Reading a nanobody interface, change by change

The starting design is a nanobody modelled against a largely helical face of a bacterial plasmid stabilization protein.

Target: MGKFDIVVRPAARQDLKAIYNWISERASPAIAITYVRRIQSSYDALSDFPERGTRRDHLMTGLRTFGIDRRVTIAFRIDGSSVVILRILYGGRDLEGAIAEEKD

Starting design: QVQLVESGGGLVQAGGTLKLSCAASGSIADMLNVAWYRQAPGKQRELVASIFSGGSTRYADSVKGRFTISKDNAENTLYLRMNSLKPEDTAVYYCKAFDIEVFGIRYYWGQGTQVTVSS

In silico complex, binder last:
């Protein structure tokens, strides 16, 4: 199997936008853009290394998570030849609650 | 794809008021940041005012207290109300928006509208 396609779910895209807004308001737009690009690079790497992170099968079958700077959690799963980014959670946001919204 | 079109510029005497509009061809409700920039002859383009999708605003020091940025998500329109205009405010005013894509950031710029403030 070559590279996996990266698919970003609507909820994850909105999560990323919320992170941008939060950082922009508290620091600056430039800092926020840099951080957003860092998050994007981190999940882009899953196209080559999709089986990284910690398994969370108790929350959703096939669920995996990995962290960035102990501040961001990327929640994803592998679906065929695709890596599906389900949520991108900043700070202490509730992983279990967020994943419950994505199960259907 | 979003297109931005500015309007409302013109010639006005010092102390006067203008209201600029920026009509978007697509939804601006989902844009992370919408802003007005300006460029005077021989100078670099500078930020005038911006509004984040959460509603907070930021202004250049030179316009604070005189200019107000606002947006109407239902009409897909960004506004700049300019009071107490000075000759130094003479410039081409540009509307800017941006959004986040899966693997990048996309910026949209309007073509600009001229504001000329005479003494």
């Amino acid at each position: 199997m070559g590279k996996f396609d990266i698919v970003v779910r609507p909820a994850a895209r909105q999560d990323l936008k919320a992170i941008y807004n939060w950082i922009s308001e508290r620091a600056s737009p430039a800092i926020a853009i840099t951080y957003v690009r860092r998050i994007q690079s981190s999940y882009d790497a899953l196209s080559d290394f999709p089986e990284r992170g910690t398994r969370r099968d108790h929350l959703m079958t096939g669920l995996r998570t990995f962290g960035i700077d102990r501040r961001v959690t990327i929640a994803f799963r592998i679906d065929g030849s695709s890596v599906v980014i389900l949520r991108i959670l900043y700070g202490g946001r509730d992983l279990e609650g967020a994943i419950a919204e994505e199960k259907d | 794809q979003v297109q931005l079109v500015e309007s409302g510029g013109g010639l006005v005497q010092a102390g006067g008021t203008l209201k600029l509009s920026c009509a978007a061809s697509g939804s601006i409700a989902d844009m992370l940041n919408v802003a007005w920039y300006r460029q005077a002859p021989g100078k670099q383009r500078e930020l005038v005012a911006s509004i984040f999708s959460g509603g907070s605003t930021r202004y250049a020091d030179s316009v604070k207290g005189r200019f107000t940025i606002s947006k109407d998500n239902a009409e897909n329109t960004l506004y700049l109300r300019m009071n107490s205009l000075k000759p130094e405010d003479t410039a081409v005013y540009y509307c800017k928006a941006f959004d986040i894509e899966v693997f990048g950031i996309r910026y949209y710029w309007g073509q600009g509208t001229q504001v000329t403030v005479s003494s």

Numbering runs sequentially along each chain, not by an antibody scheme. The binder's CDR1 lies beside the target's Lys17 and Tyr20, and CDR2 meets the stretch from Asn21 to Pro29. CDR3 crosses the target's helices and reaches Ile6 and Val8 on a strand. All structures and outcomes here are model predictions, and none comes from an experiment. Each variant is built on, and compared with, the current lead, initially the starting design.

1. The binder's Phe52, in CDR2, rests on the target's Ser24 and Pro29. Might F52Y make this a weaker binder? Not weaker, just about equivalent in the prediction, so the lead stands. Tyrosine contacts the target's Tyr20 and hydrogen-bonds to Ser24 but leaves Pro29, apparently an even trade.

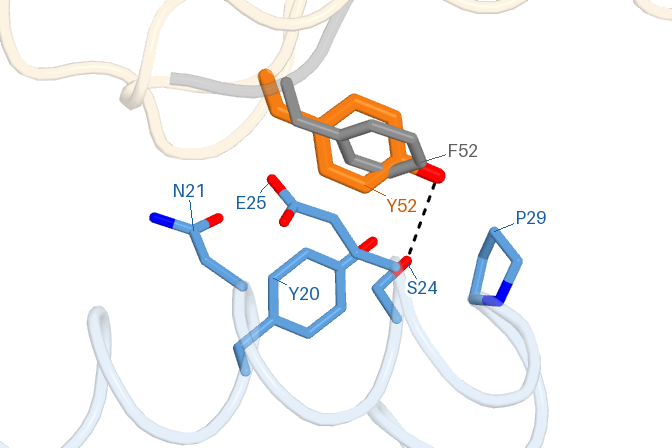
F52Y near the target's Tyr20, Ser24 and Pro29, with the old side chain gray, the new one orange and target residues blue. Dashes in these pictures mark polar contacts in a single prediction; the text goes by what most predictions agree on, which may be fewer bonds.

2. In CDR3, Ile100 lies against the target's Leu16, Tyr20 and Val36 and bonds to Arg13 through its backbone, while Gly104's backbone bonds to the target's Gln40. Would I100M with G104A leave the nanobody binding any differently? Yes, far more weakly, by prediction. No reliable placement emerges. Flexible methionine may fit poorly, or alanine may constrain the loop, but the pair cannot be separated.

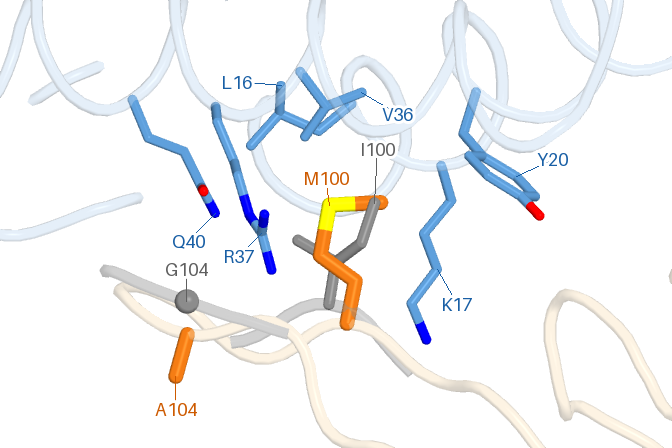
I100M and G104A, with the target's Leu16, Tyr20, Val36 and Gln40.

3. Phe103, also in CDR3, sits against the target's Ile6 and Asp44. Does F103A render the binder less effective? Yes, it is predicted to bind less well, and its position becomes uncertain. A methyl group probably cannot cover the surface that the ring did.

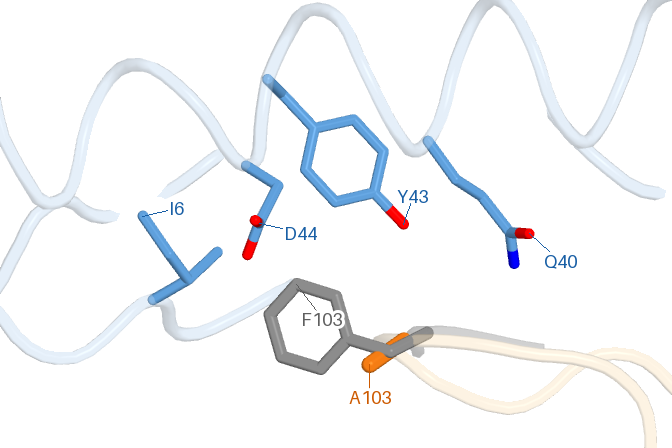
F103A beside the target's Ile6 and Asp44.

4. Could F103E, replacing that same ring beside the target's Ile6 and Asp44, cost the binder some grip? Yes, the modelled grip loosens greatly, with no dependable docking. Glutamate would bring negative charge next to both a hydrophobic residue and another acid, plausibly making it more harmful than alanine.

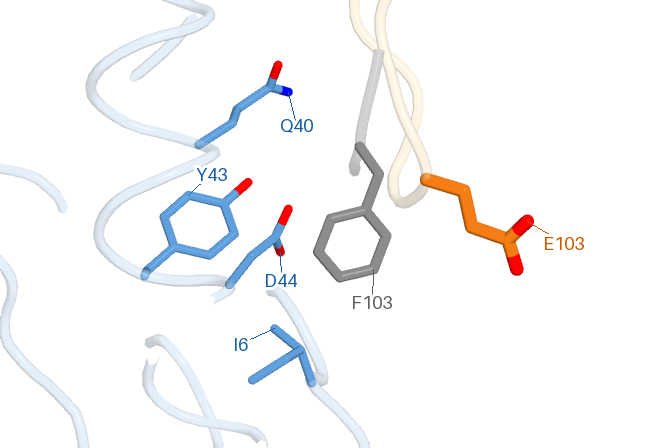
F103E with the target's Ile6, Tyr43 and Asp44.

5. Along from Phe103 and its contacts with the target's Ile6 and Asp44, the binder's Ile105 leans on the target's Ile33 and Arg37. In what direction, if any, would F103Y with I105N move binding? Sharply downward, the prediction says, and the complex is again unresolved. Both changes add polarity to nonpolar side chains, so either could be responsible.

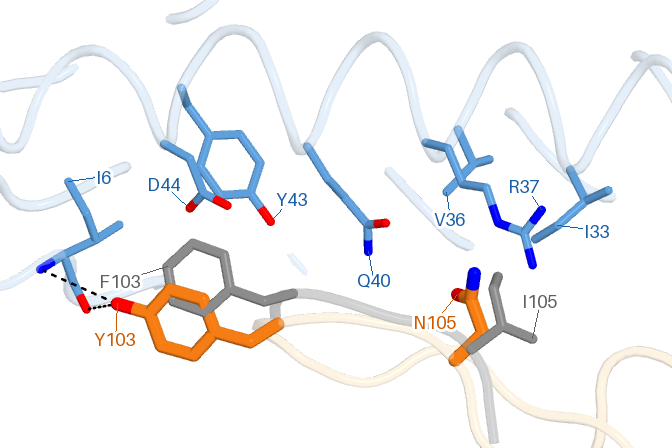
F103Y and I105N, with the target's Ile6, Ile33, Arg37 and Asp44.

6. Gly54 in CDR2 only grazes the target's Asn21 and Glu25, while Ile100 nestles against its Leu16, Tyr20 and Val36. Is G54S with I100L expected to increase affinity? Yes, an increase is expected, and both changes carry forward. Ser54 hydrogen-bonds to the target's Glu25. Leu100 keeps the backbone bond to Arg13 and touches Leu16, Lys17 and Val36, and the binder's Val102 gains contact with Ile6. The added hydroxyl, the reshaped hydrophobic side chain or both may help.

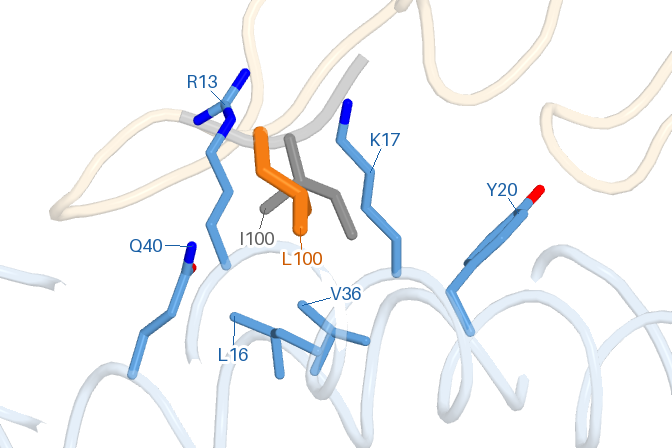
I100L among the target's Arg13, Leu16, Lys17 and Val36.

7. In the new lead, CDR3's Phe98 touches the target's Tyr20 and Ile33. Might F98L weaken binding? It is predicted to be much stronger, in fact, and this variant becomes the lead. Leucine retains the Tyr20 contact. The binder's Asp30 and Leu100 now engage the target's Arg13 through a backbone bond and packing respectively, and Val102's backbone bonds to Gln40, although Asp99 and Leu100 let go of Lys17. A smaller side chain may allow the loops to settle better.

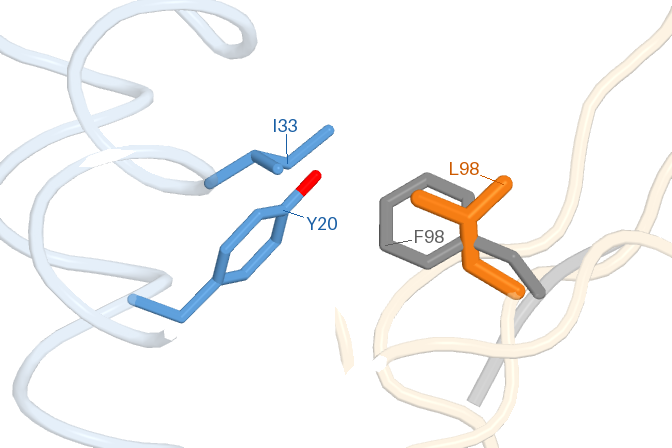
F98L next to the target's Tyr20 and Ile33.

8. The binder's Glu101 holds the target's Gln40 through its backbone. Would E101D alter binding? Yes, computed binding is far weaker. That bond survives, but Leu100 loses its packing on the target's Arg13, and Phe103 on Tyr43. The contacts do not explain so large a drop; perhaps the shorter acid changes the loop's preferred shape.

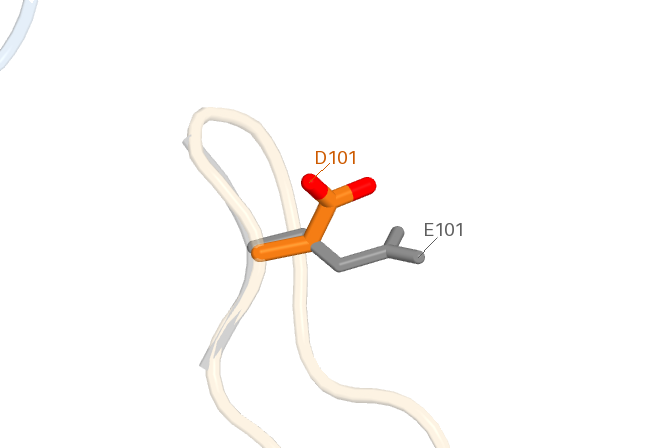
E101D, with no target residue near enough to be drawn.

9. Asp30 in CDR1 makes backbone hydrogen bonds to the target's Arg13 and Lys17. Does D30G make the binder less effective? Yes, less effective in the model. Only the Lys17 bond remains, and Leu100 also slips off Arg13. An acid probably suits this positively charged patch, and glycine may loosen the loop too.

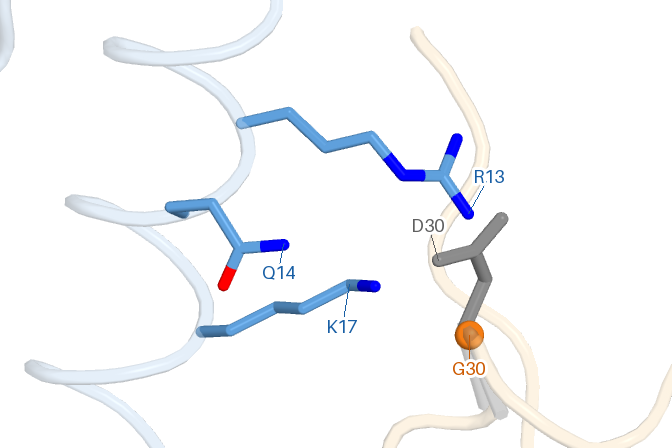
D30G near the target's Arg13 and Lys17.

10. CDR1's Leu32 rests on the target's Lys17 and Tyr20, and Gly104 bonds to its Gln40. Could L32G with G104E cost some grip? Yes, the predicted grip loosens severely, leaving no trustworthy arrangement. Losing leucine's hydrophobic contact is a plausible cause, though the glutamate may contribute.

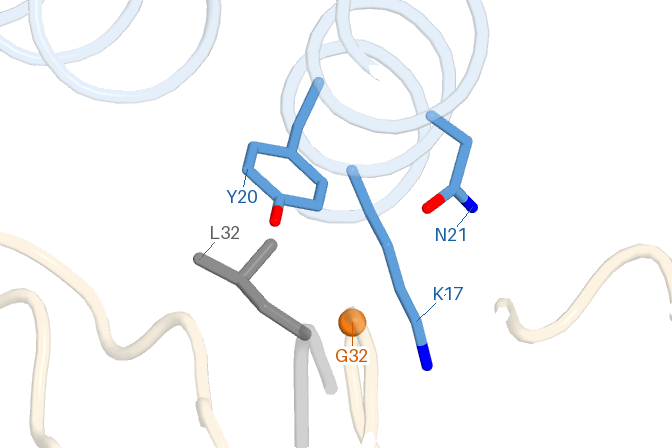
L32G with the target's Lys17, Tyr20 and Asn21.

11. Ser53 in CDR2 hydrogen-bonds to the target's Asn21. Which way, if any, would S53K move binding? Steeply downward, by prediction. Lysine merely brushes the target's Gln14 and Asn21. Despite regained contacts with Lys17, the binder's Phe52 leaves Tyr20, Ser54 leaves Asn21 and Asp30 loses Arg13. A long, positive side chain seems a poor substitute for a compact hydrogen-bonding one.

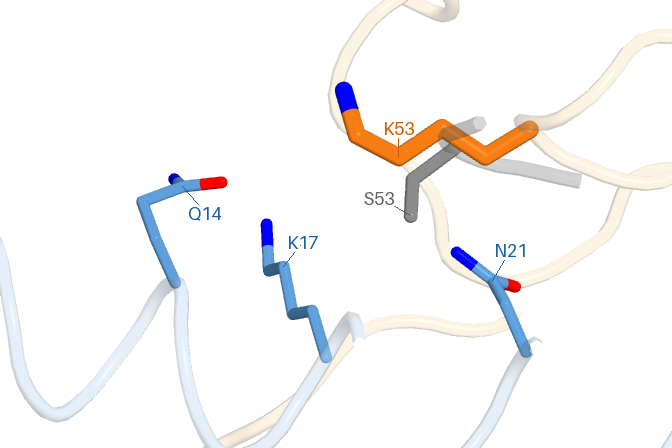
S53K beside the target's Gln14, Lys17 and Asn21.

12. Phe52 now lies against the target's Tyr20, Ser24 and Glu25, and Gly104 still bonds to its Gln40. Is F52Y with G104T expected to raise affinity? No, essentially no change is expected, and neither is kept. Tyr52 touches Tyr20 and Ser24, and Thr104 preserves the backbone bond, while Val102 loses the target's Val8 and Gln40. Position 104 apparently has room for a side chain.

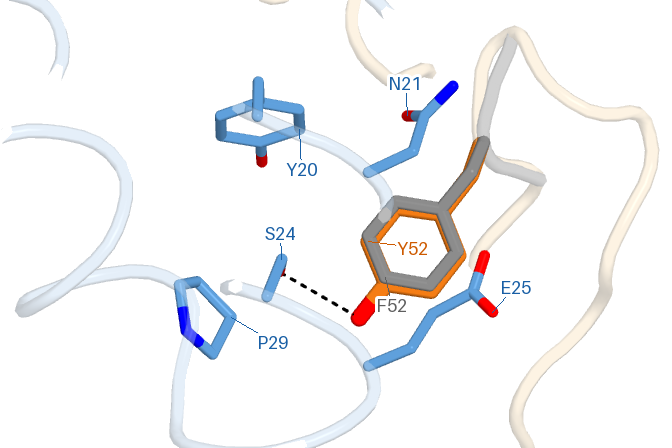
F52Y with the target's Tyr20, Ser24 and Glu25.

13. Arg58 in CDR2 bonds to the backbone of the target's Ser24, and Ile105 contacts its Ile33 and Val36. Might R58K with I105E give a weaker binder? Yes, a far weaker one in the prediction. Lys58 keeps the bond. Glu105 forms a salt bridge with the target's Arg37 but leaves Val36, and Asp30, Leu100 and Val102 each lose a contact. Charge may be a poor exchange for hydrophobic packing here, though neither change is isolated.

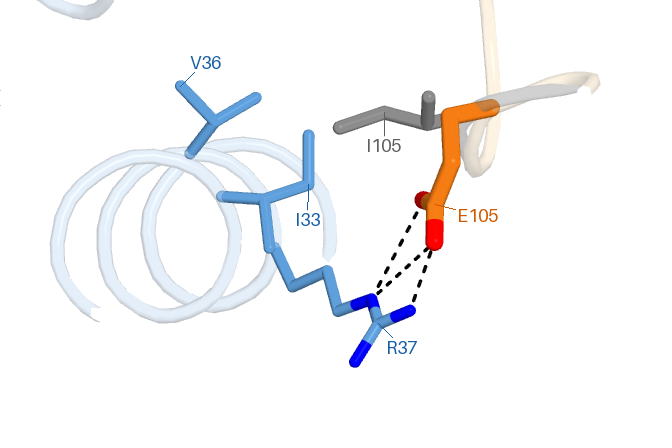
I105E among the target's Ile33, Val36 and Arg37.

14. Would G104D alone, at the glycine whose backbone holds the target's Gln40, make any difference? No, predicted binding is essentially the same, and the lead stays. Aspartate keeps that bond and adds a salt bridge to the target's Arg37, which Ile105's backbone also engages. Val102 again loses the target's Val8 and Gln40, possibly cancelling the gain.

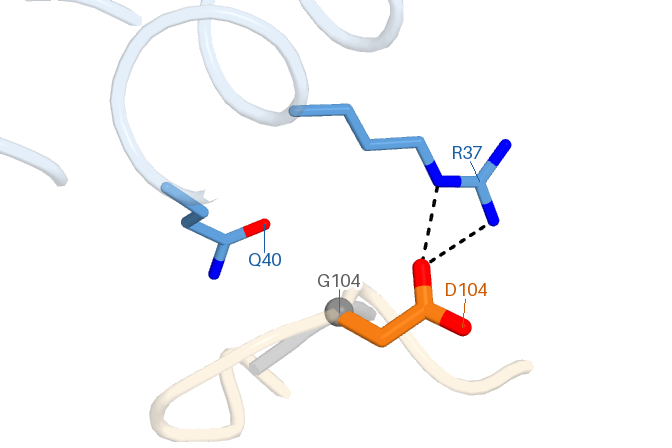
G104D with the target's Arg37 and Gln40.

15. Ser56 in CDR2 hydrogen-bonds to the target's Glu25, and Leu100 presses on its Arg13 and Leu16. Does S56H with L100I make the binder less effective? Yes, much less, as modelled. Histidine touches Glu25 without the hydrogen bond. The restored isoleucine contacts Leu16, Lys17 and Val36, while Asp30 and Val102 lose backbone bonds to Arg13 and Gln40. Either change could be undoing a close fit.

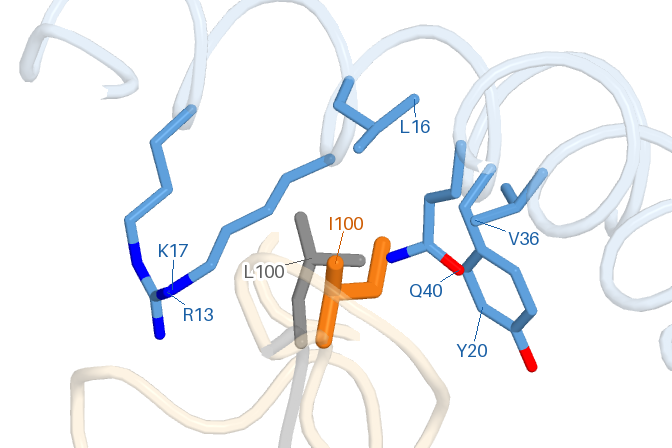
L100I near the target's Arg13, Leu16, Lys17 and Val36.

16. Asp30's backbone holds the target's Arg13 and Lys17, and Gly104's holds its Gln40. Could D30T with G104N cost some grip? Yes, the computed grip loosens greatly. Asn104 keeps Gln40 and bonds to Arg37, but Thr30 retains only Lys17, and the binder's Ser54 and Ser56 lose their bonds to Glu25. Since D30G also hurt and position 104 accepted aspartate, suspicion leans toward the lost acid, without proof.

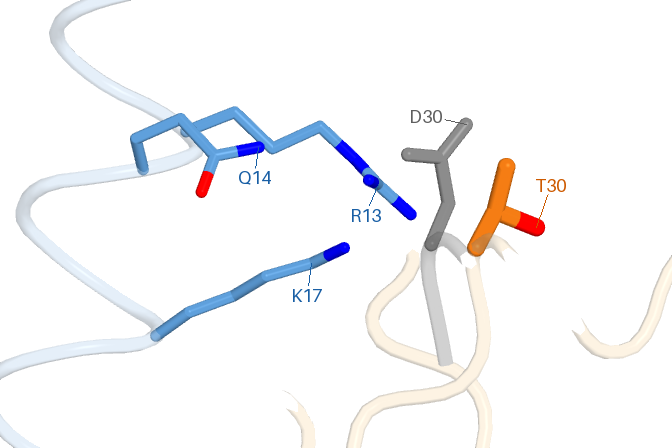
D30T beside the target's Arg13 and Lys17.

17. Phe52 sits on the target's Tyr20, Ser24 and Glu25, while CDR3's Tyr107 scarcely reaches its Ile33. In what direction, if any, would F52I with Y107R move binding? Upward, by prediction, and both are kept. Ile52 contacts the target's Tyr20, Asn21 and Glu25, and the binder's Asn33 now packs against Tyr20 and hydrogen-bonds to it, though Asp30's backbone loses Arg13 and Phe103 loses Tyr43. Arg107 makes no consistent contact. The smaller isoleucine may make room around Tyr20, but an indirect effect of arginine remains possible.

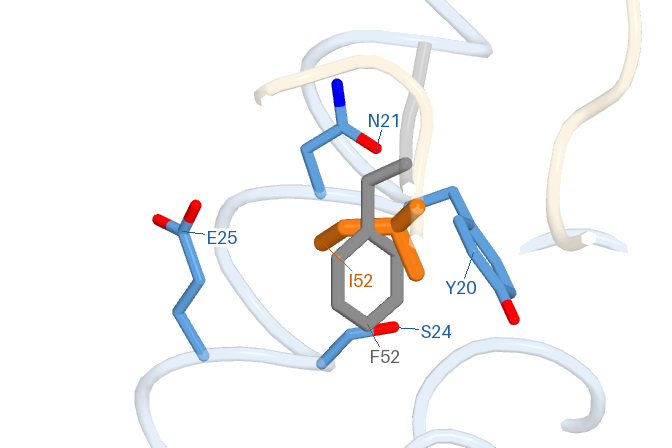
F52I among the target's Tyr20, Asn21, Ser24 and Glu25.

This last variant is the best overall. Carrying F52I, G54S, F98L, I100L and Y107R, it has a confidently modelled interface and is predicted to bind far better than the start.

Final design: QVQLVESGGGLVQAGGTLKLSCAASGSIADMLNVAWYRQAPGKQRELVASIISSGSTRYADSVKGRFTISKDNAENTLYLRMNSLKPEDTAVYYCKALDLEVFGIRRYWGQGTQVTVSS

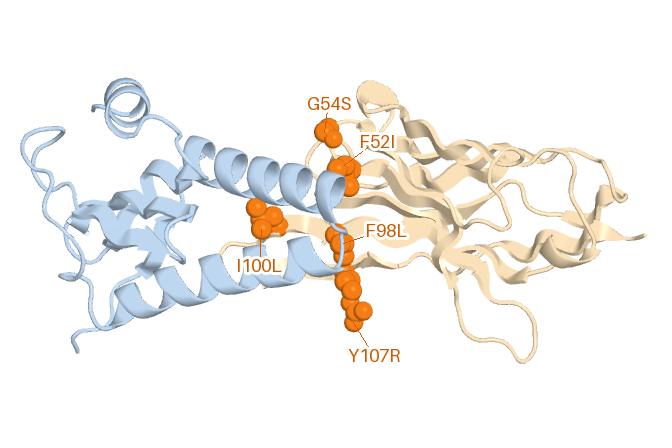
The final complex, with the target pale blue, the binder pale orange and side chains that differ from the start as orange spheres.

What does this target want? The predictions favor a hydrophobic CDR3, with leucine at 98, the clearest single gain, and phenylalanine at 103 against the target's Ile6. The binder's Leu100, Val102 and Ile105 cover the target's Leu16, Val8 and Ile33, while Leu32 and Ile52 meet Tyr20, though their individual contributions are untested. Around that core, the predictions favor aspartate at 30, which in the final model forms salt bridges with the target's Arg13 and Lys17, and glutamate over aspartate at 101. Small hydroxyl side chains at 53, 54 and 56 suit the target's Asn21 and Glu25.

The predictions argue against alanine or glutamate at 103, lysine at 53, removing the acid at 30 and, less certainly, polar residues at 105. They also give no reason to chase the target's Arg37, since neither variant that adds a salt bridge to it improves on the lead.